Scientist: A tyrosine sits in a strand of our target, flanked by alanines and close to a helix. The protein is a DUF1922 domain-containing protein from a Candidatus Bathyarchaeota archaeon, and the binder is an antibody Fv.

Target sequence: MKASSRKRYGIFRCRKCGGFNLAQLNFKTKTCPYCGARNSLSKVKFLAYASTWRAASEAVRRLKRLNK

Starting Fv: VH: QVQLVQSGGEVKKPGASVKVSCKASGYTLSSYAVSWVRQAPGQGLEWMGWINASYDLFNYEQKFQGRVTMTTDTSTGTAYMELRSLTSDDTAVYYCARLVERGRLLLSFIGMDVWGQGTTVTVSS VL: DIQLTQSPDSLAVSLGERATINCKSSQSLLYSSSGKNNLAWYQQKPGQPPKLLIYWASTRASGVPDRFSGSGSGTDFTLTISSLQAEDVAVYYCQQLYNLPVTFGGGTKVDIK

Backbone model:
């Protein structure tokens, strides 16, 4: 299986509050954990993709820390 | 003496794949994202995508989705770009470039400050 | 996608004279939070890779001569070569990194008259 080349997770900014969000790309929406807004994944602009949850979640943690 | 050194030129048949290497020296590959840009003969610059080795993150331009894979090998300091299902429209010089991020803002890019010398890929039947 | 339109497509300038290259964006490139415009300029000489000249619309990259300057904000940007030298014969590209996909202008060829 070539999981490293397949995007499974995406990182985007919530359209309402700008908070960094992590989404599984097999879903249609992601509710922002900061402001509660529901973001349609077909309408958000993804900053980056990852093939694993670990990579995506670590990137979001570092984005929050580095961008404060 | 920061530099990116790419693998040599290649001639390919339609339907084949090509994998171009890009070796970083004078800096740590995982400290920056690597972007890939191509230029067809007599044409402008076309962005293909980028990969960040440190976070295993990537983004590919839509026309290359499904045909391109970008990877890194941090133990050798080398980035790779593989383009599959080649056609004559893929004839170009392929560049790797170091993407510079804005200070403390991960994934906020400001420019490509170091470029490889380019790899010519010719696709002919 | 953000389109960048460069003008002119080509120009010829006498040695020592000013060359002016324009880049227009289909959308604003200004980050309101920082006041920075995310636009870069590159020089590409024949047979060579592009070389970063300017980033943030007006900041010269390391080692770039003072005769190169960038200006503009929002959607309209300018690269100026104040006194053209022989080694400045090249194609010049603007680039936006404001949104994905990253896009380049079509290029402006600068020659000596």
């Amino acid at each position: 299986m070539k999981a490293s080349s397949r995007k499974r997770y995406g990182i985007f900014r919530c359209r309402k509050c700008g908070g960094f969000n992590l989404a599984q790309l097999n879903f249609k929406t992601k509710t922002c954990p900061y402001c509660g807004a529901r973001n349609s994944l077909s309408k958000v602009k993804f900053l980056a993709y990852a093939s694993t949850w670990r990579a995506a979640s670590e990137a979001v943690r570092r984005l929050k820390r580095l961008n404060k | 003496q920061v530099q990116l050194v790419q693998s040599g030129g290649e001639v390919k048949k339609p339907g084949a794949s090509v994998k171009v290497s890009c070796k970083a020296s004078g800096y740590t590959l995982s400290s920056y994202a690597v972007s890939w840009v191509r230029q067809a003969p007599g044409q402008g610059l076309e962005w293909m995508g980028w990969i960040n080795a440190s976070y295993d993150l990537f983004n590919y331009e839509q026309k290359f989705q499904g045909r391109v894979t970008m990877t890194t090998d941090t133990s050798t300091g080398t980035a790779y770009m593989e383009l599959r299902s080649l056609t004559s429209d893929d004839t170009a010089v392929y560049y790797c470039a170091r993407l510079v991020e804005r200070g403390r803002l991960l994934l906020s890019f400001i420019g490509m400050d170091v470029w490889g010398q380019g790899t010519t890929v010719t696709v002919s039947s | 996608d953000i389109q960048l339109t460069q003008s002119p497509d080509s120009l010829a300038v006498s040695l020592g004279e000013r060359a002016t290259i324009n880049c227009k964006s289909s959308q604003s490139l200004l980050y309101s939070s920082s006041g920075k415009n995310n636009l870069a300029w590159y020089q590409q000489k024949p047979g060579q890779p592009p070389k970063l000249l300017i980033y943030w619309a007006s900041t010269r990259a390391s080692g770039v001569p003072d005769r190169f300057s960038g200006s503009g904000s929002g959607t309209d940007f300018t690269l100026t070569i104040s006194s053209l030298q022989a080694e400045d014969v090249a194609v010049y590209y603007c680039q936006q990194l404001y949104n994905l996909p990253v896009t380049f202008g079509g290029g402006t060829k600068v020659d000596i008259k």

How do they meet?

Colleague: All structures and binding verdicts here come from computation, not experiment. Numbering runs sequentially along each chain; binder residues are marked heavy or light, and unmarked ones are the target's. That tyrosine, Y49, pairs backbones with heavy F58 in CDR-H2. CDR-H3 reaches the helix, and CDR-L3 meets K45 and L47.

Scientist: The starting Fv is our incumbent, and the first trial is heavy F58→Y/N59→R/L105→W. Besides its backbone pairing, heavy F58 rests against K7, Y49 and A50. Heavy N59 skims F46 through Y49, and heavy L105 touches N67. Does the binder become less sticky?

Colleague: Yes, far less sticky by prediction, so the incumbent stays. No reliable pose emerges. Every replacement is larger, so crowding is plausible, but no single mutation can be blamed.

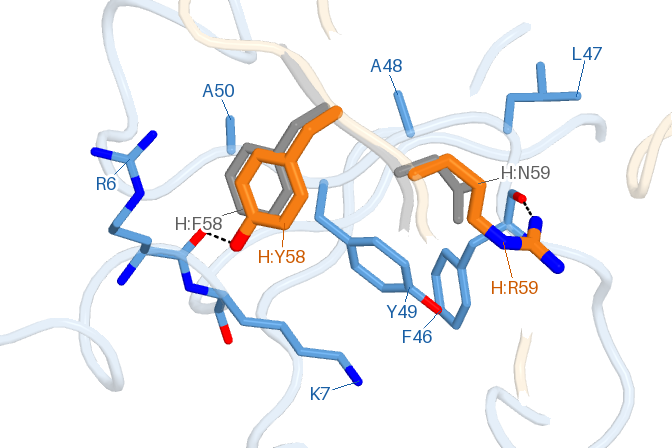
Heavy F58→Y/N59→R near target K7 and F46 through A50, with old side chains gray, new ones orange and target residues blue. Dashes in these pictures mark polar contacts in a single prediction; the discussion ignores those that don't recur across predictions.

Scientist: Heavy L57 nestles among A48, A50 and A59. Is heavy L57→G an improvement or a regression?

Colleague: A large predicted regression, and it is dropped. The binder has no dependable placement. Those small alanines probably leave a hollow between strand and helix that leucine fills and glycine cannot.

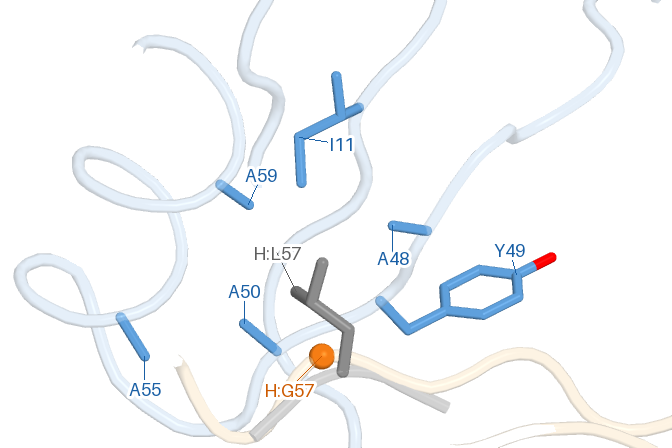
Heavy L57→G with target I11, A48, A50 and A59.

Scientist: Now heavy S30→T/L105→H with light L100→Q. Heavy S30 has no lasting contact, and heavy L105 touches N67. Light L100 lies against L47 and hydrogen-bonds to K45 through its backbone. Tighter or looser?

Colleague: Much tighter in the prediction, making this the incumbent. Light Q100 keeps the K45 bond and adds one to the L47 backbone. Heavy H105 meets L66, while heavy T30 stays clear. Elsewhere, heavy N59 gains A48, heavy L106 gains R62, heavy M70 bonds to R6, and heavy F58 loses A50. Glutamine's amide may suit the exposed strand backbone, though the mutations share the credit.

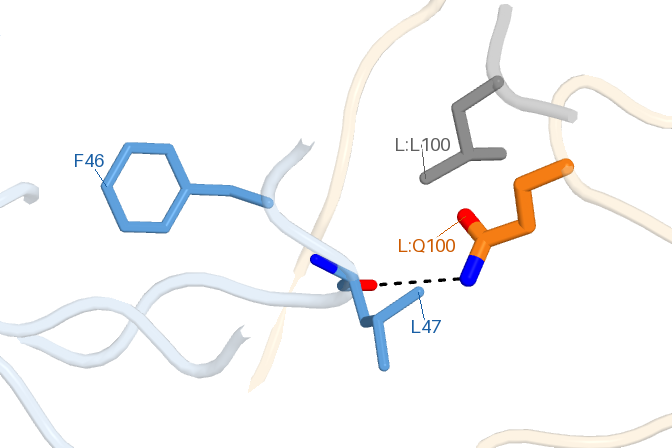
Light L100→Q beside target F46 and L47.

Scientist: Heavy G103, in CDR-H3, makes no regular target contact. Does heavy G103→P leave the binder less sticky?

Colleague: No, it is predicted to be stickier and becomes the incumbent. Proline makes no regular contact either, and heavy H105 loses L66, so the contacts don't explain the gain. Proline may stiffen the loop in a useful shape.

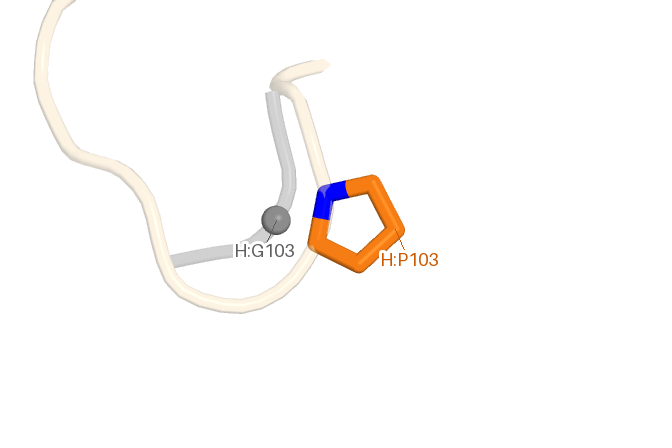
Heavy G103→P, with no target residue close enough to draw.

Scientist: Take heavy N59→T/L106→I with light P101→L. In the incumbent, heavy N59 hydrogen-bonds to the F46 and L47 backbone and touches A48 and Y49. Heavy L106 covers A59, R62 and L63, and light P101 grazes K45. Improvement or regression?

Colleague: A steep computed regression, so nothing is kept. Heavy T59 only skims the strand, heavy I106 misses L63, and light L101 sits clear. Light Q100 also loses its L47 bond. Losing those backbone bonds probably matters, although the mutations aren't separated.

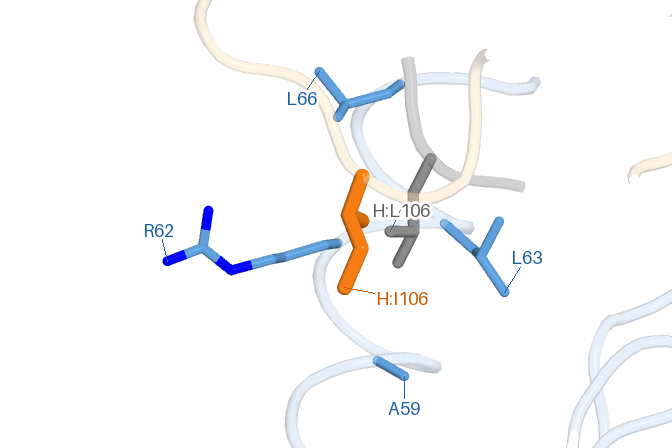
Heavy L106→I against target A59, R62, L63 and L66.

Scientist: Heavy Y55 leans on R62, and heavy D56 brushes Y49, A50, S51 and A55. Tighter or looser after heavy Y55→F/D56→N?

Colleague: Looser, as modelled, and the incumbent stands. Both replacements touch the same residues as before. The pair removes a hydroxyl and a negative charge near a basic target, but the contacts reveal no cause.

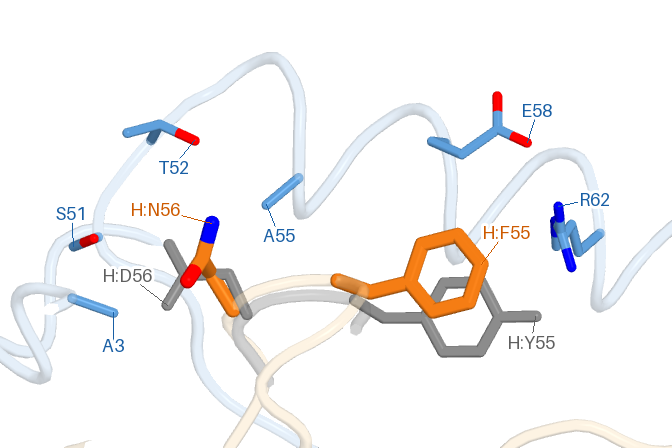
Heavy Y55→F/D56→N near target S51, A55, E58 and R62.

Scientist: Heavy L107 sits against L47, A48 and L63. Is the binder less sticky with heavy L107→F?

Colleague: Yes, it is expected to be less sticky, so leucine stays. The ring keeps those partners and reaches I11, but heavy N59 loses A48. Extra bulk may nudge the neighbouring loop out of place, so an added contact need not help.

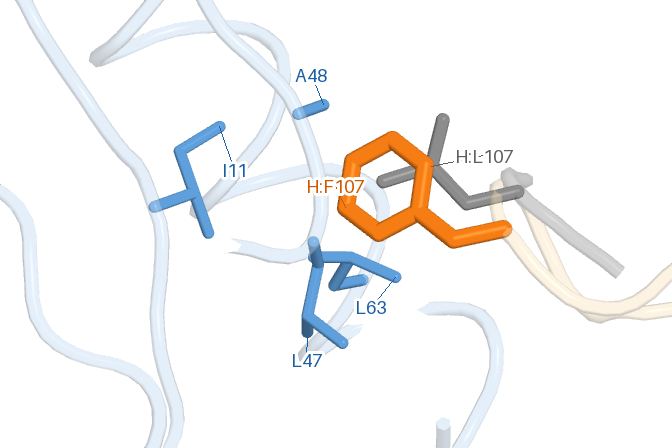
Heavy L107→F among target I11, L47, A48 and L63.

Scientist: In this incumbent, heavy L57 rests on A59. Would heavy L57→V be an improvement or a regression?

Colleague: A large regression in the prediction, and it is discarded. Valine touches A48 instead. Heavy N59 loses A48 and its F46 bond, and light D1 loses a salt bridge to K45. As with glycine, the side chain seems too short to reach the helix, so hydrophobicity alone is apparently insufficient.

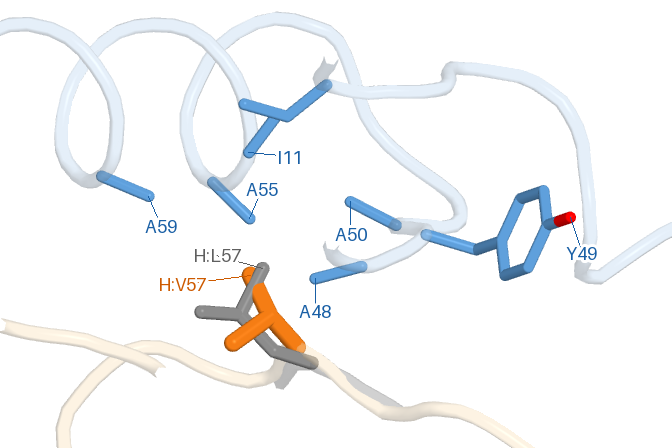
Heavy L57→V with target A48, A50, A55 and A59.

Scientist: Heavy W50 lies against A48. Tighter or looser after heavy W50→M?

Colleague: Predicted looser, so tryptophan remains. Methionine only grazes L47 and A48, while heavy N59 loses its backbone bonds and its A48 contact. The broad, rigid ring probably braces that asparagine as well as covering the alanine.

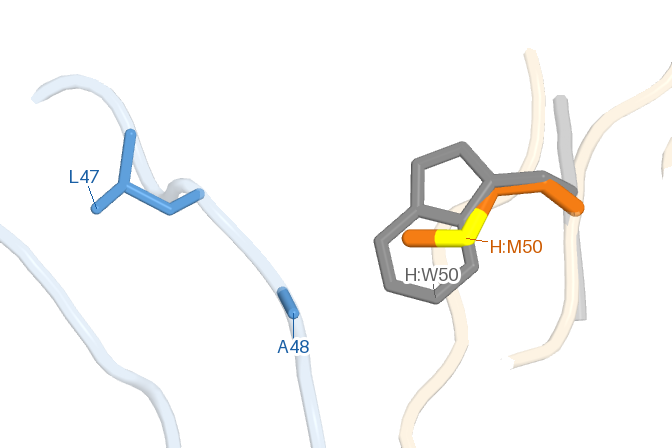
Heavy W50→M beside target L47 and A48.

Scientist: Consider heavy Y55→V/R104→N. Heavy Y55 still leans on R62, and heavy R104 just brushes L66. Does the binder get less sticky?

Colleague: No, stickier by prediction, and this is the new incumbent. Heavy V55 merely skims A55 and R62, and heavy N104 brushes L66. No new contact accounts for it. Less bulk beside the helix or less positive charge might help.

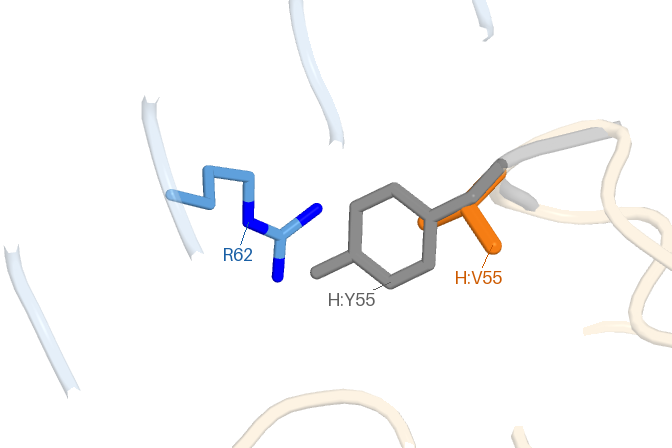
Heavy Y55→V beside target R62.

Scientist: What about heavy W50→I/D56→V/L57→F? Heavy W50 covers A48, heavy D56 skims Y49, A50 and A55, and heavy L57 now spans A48 and A59. Improvement or regression?

Colleague: A severe predicted regression, with no credible pose, and we keep the incumbent. The trial alters heavy W50 and heavy L57, each already sensitive alone, but it cannot show whether phenylalanine itself is too large.

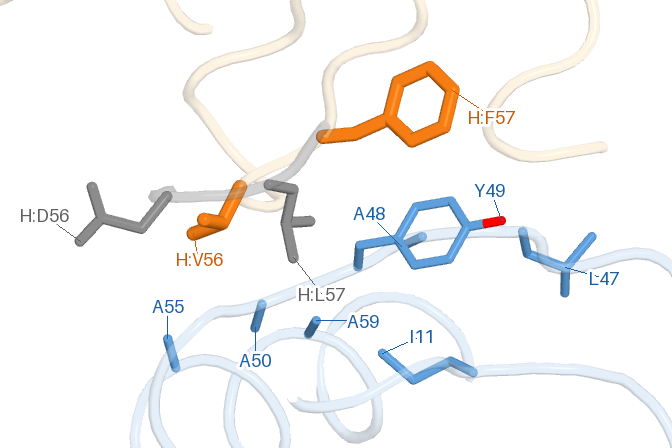
Heavy D56→V/L57→F near target A48, Y49, A50, A55 and A59.

Scientist: Next is heavy V55→W/F58→W with light P101→Q. Heavy V55 skims A55 and R62, heavy F58 has its Y49 pairing and touches K7, Y49 and A50, and light P101 grazes K45. Tighter or looser?

Colleague: Looser in the model, so it is set aside. Heavy W55 meets E58 and R62, heavy W58 adds R6, and light Q101 touches K45. But the pose shifts. Despite further gains around the edges, heavy L57 trades A48 for A50, heavy L106 loses L63, and heavy Q65 loses a hydrogen bond to K7. The big rings may pull the binder off its central contacts.

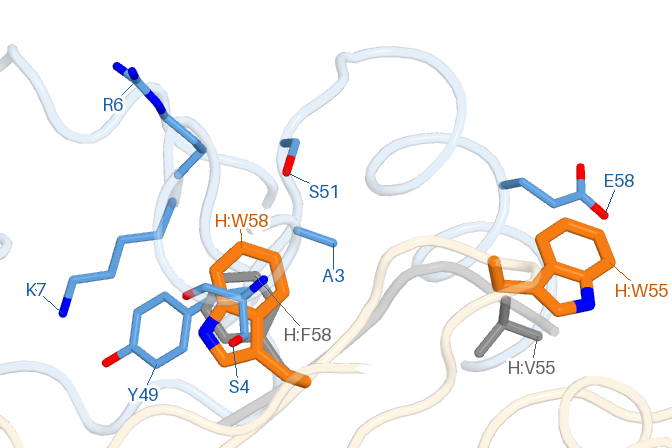
Heavy V55→W/F58→W near target R6, K7, Y49 and E58.

Scientist: Light N99 has no persistent contact. Does light N99→E make the binder less sticky?

Colleague: No, about equally sticky as computed, and the incumbent holds. Glutamate forms a salt bridge with K45. An exposed charge pair may gain little over the interactions with water that it replaces.

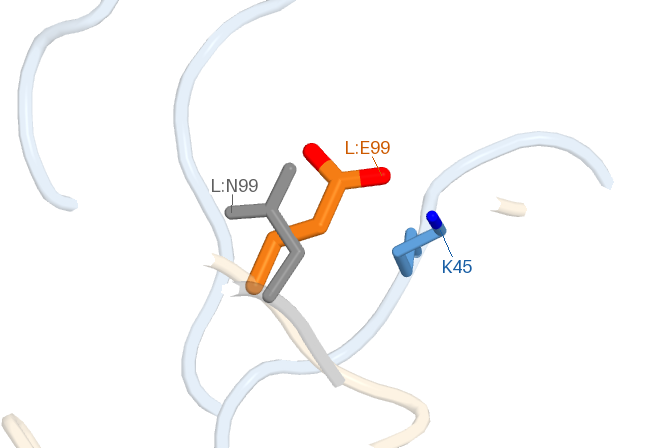
Light N99→E beside target K45.

Scientist: Heavy F58 touches K7, Y49 and A50, and heavy L106 lies on A59 and L63. Is heavy F58→L/L106→V an improvement or a regression?

Colleague: A predicted regression, and it isn't adopted. Heavy L58 keeps the backbone pairing but loses A50, and heavy V106 swaps A59 for R62. Heavy D56 gains S51 and A55, and heavy L57 gains A50, without making up the loss. Either smaller side chain could be covering its patch less well.

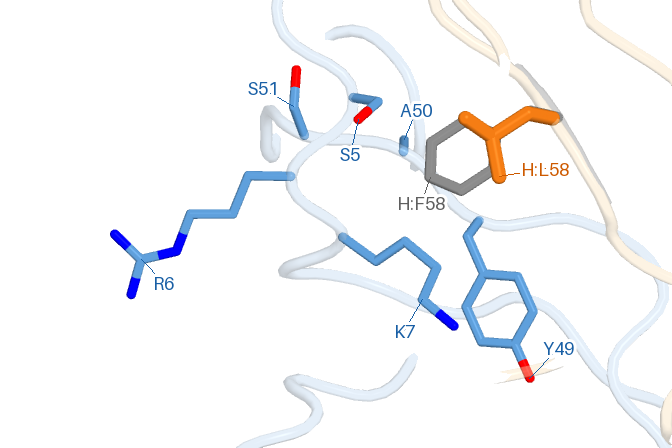
Heavy F58→L near target K7, Y49 and A50.

Scientist: Neither heavy S108 nor light L30 stays in touch with the target. Tighter or looser after heavy S108→D with light L30→F?

Colleague: Neither, really, by prediction, so the incumbent is unchanged. Both new residues remain off the target, which may be why they are tolerated. Heavy H105 regains L66 while heavy L107 loses A48.

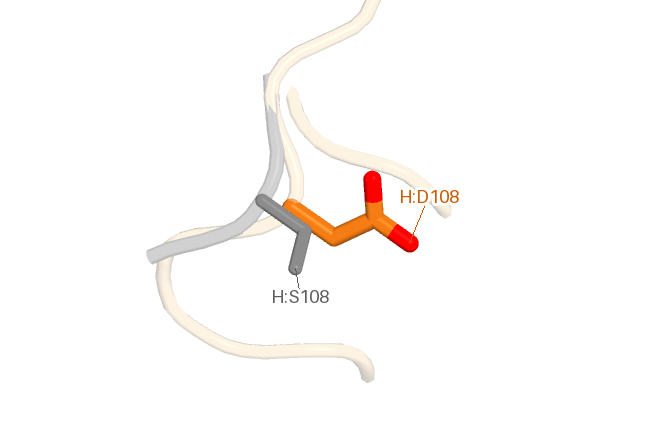
Heavy S108→D, with no target residue close enough to draw.

Scientist: Heavy A33 has no lasting contact, and heavy N104 brushes L66. Is the binder less sticky with heavy A33→P/N104→R?

Colleague: No, its expected stickiness is about the same, and neither mutation is kept. Heavy P33 stays clear and heavy R104 brushes L66. Restoring arginine at no evident cost hints that heavy V55 drove the earlier gain, though the accompanying proline leaves that uncertain.

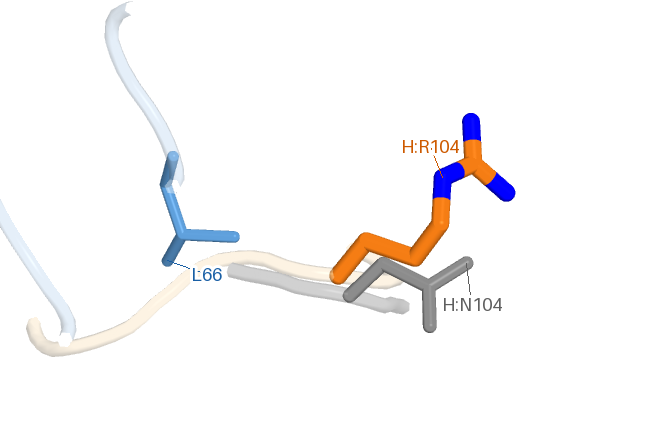
Heavy N104→R beside target L66.

Scientist: Then heavy F58→V/L106→R. Heavy F58 pairs with Y49 and touches K7 and A50, while heavy L106 covers A59 and L63. Improvement or regression?

Colleague: A large computed regression, and it is rejected. No trustworthy pose appears. Valine removes the ring, and arginine brings positive charge to a hydrophobic patch beside R62; either could be responsible.

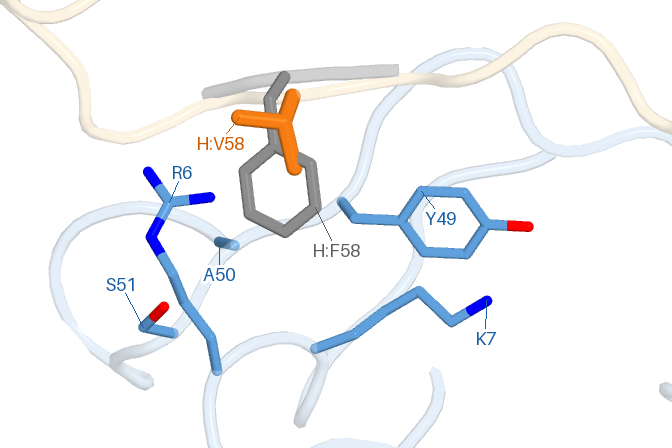
Heavy F58→V laid onto the earlier design's pose, near target K7, Y49 and A50.

Scientist: Heavy L57 spans A48 and A59, and light P101 grazes K45. Tighter or looser after heavy L57→K with light P101→T?

Colleague: Far looser in the prediction, leaving the incumbent in place. The binder finds no convincing position. Burying a charge among alanines is the likely trouble, though the threonine may contribute.

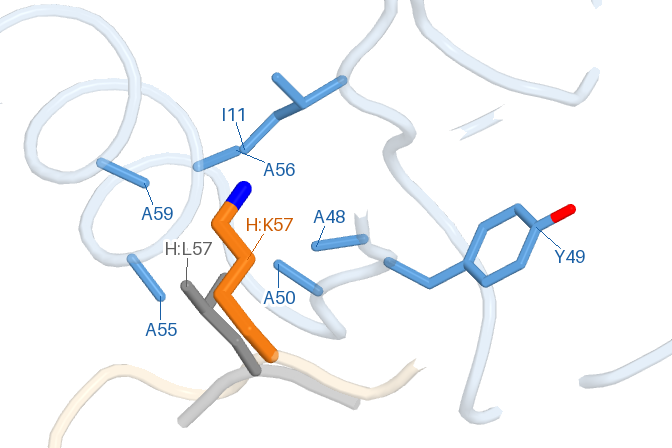
Heavy L57→K laid onto the earlier design's pose, among target I11, A48, A50 and A59.

Scientist: Which design is best overall?

Colleague: The incumbent carrying heavy S30→T/Y55→V/G103→P/R104→N/L105→H and light L100→Q. It is predicted to bind far better than the start, with a confidently modelled interface.

Final Fv: VH: QVQLVQSGGEVKKPGASVKVSCKASGYTLTSYAVSWVRQAPGQGLEWMGWINASVDLFNYEQKFQGRVTMTTDTSTGTAYMELRSLTSDDTAVYYCARLVERPNHLLSFIGMDVWGQGTTVTVSS VL: DIQLTQSPDSLAVSLGERATINCKSSQSLLYSSSGKNNLAWYQQKPGQPPKLLIYWASTRASGVPDRFSGSGSGTDFTLTISSLQAEDVAVYYCQQLYNQPVTFGGGTKVDIK

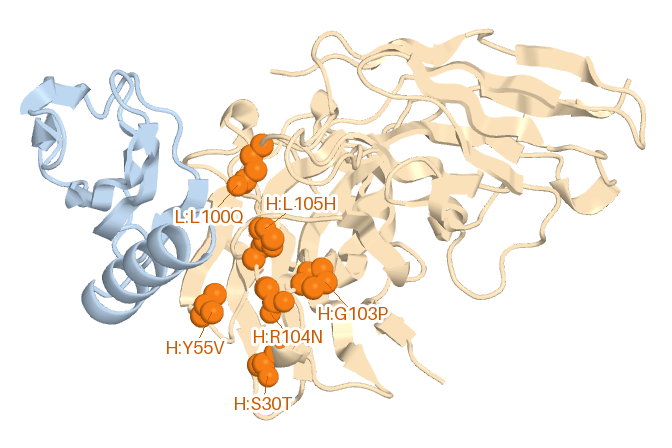
The final complex, with the target pale blue, the binder pale orange and side chains that differ from the start as orange spheres.

Scientist: So what does this target want from a binder?

Colleague: The predictions favor hydrogen bonds along the target's backbone from K45 to Y49, supplied by the heavy F58 backbone, asparagine at heavy 59 and glutamine at light 100. Around them they favor closely fitted hydrophobic side chains: heavy W50 over A48, heavy L57 between A48 and A59, and heavy L107 across L47, A48 and L63. Phenylalanine at heavy 58 and leucine at heavy 106 also look worth keeping, though neither is varied alone.

At the rim, light D1 meets K45 and heavy Q65 meets K7, but another salt bridge to K45 adds nothing evident. Proline at heavy 103 is favored, and probably valine at heavy 55. Avoid shortening heavy L57, enlarging heavy L107 or removing the heavy W50 ring, and be wary of positive charge in the hydrophobic centre.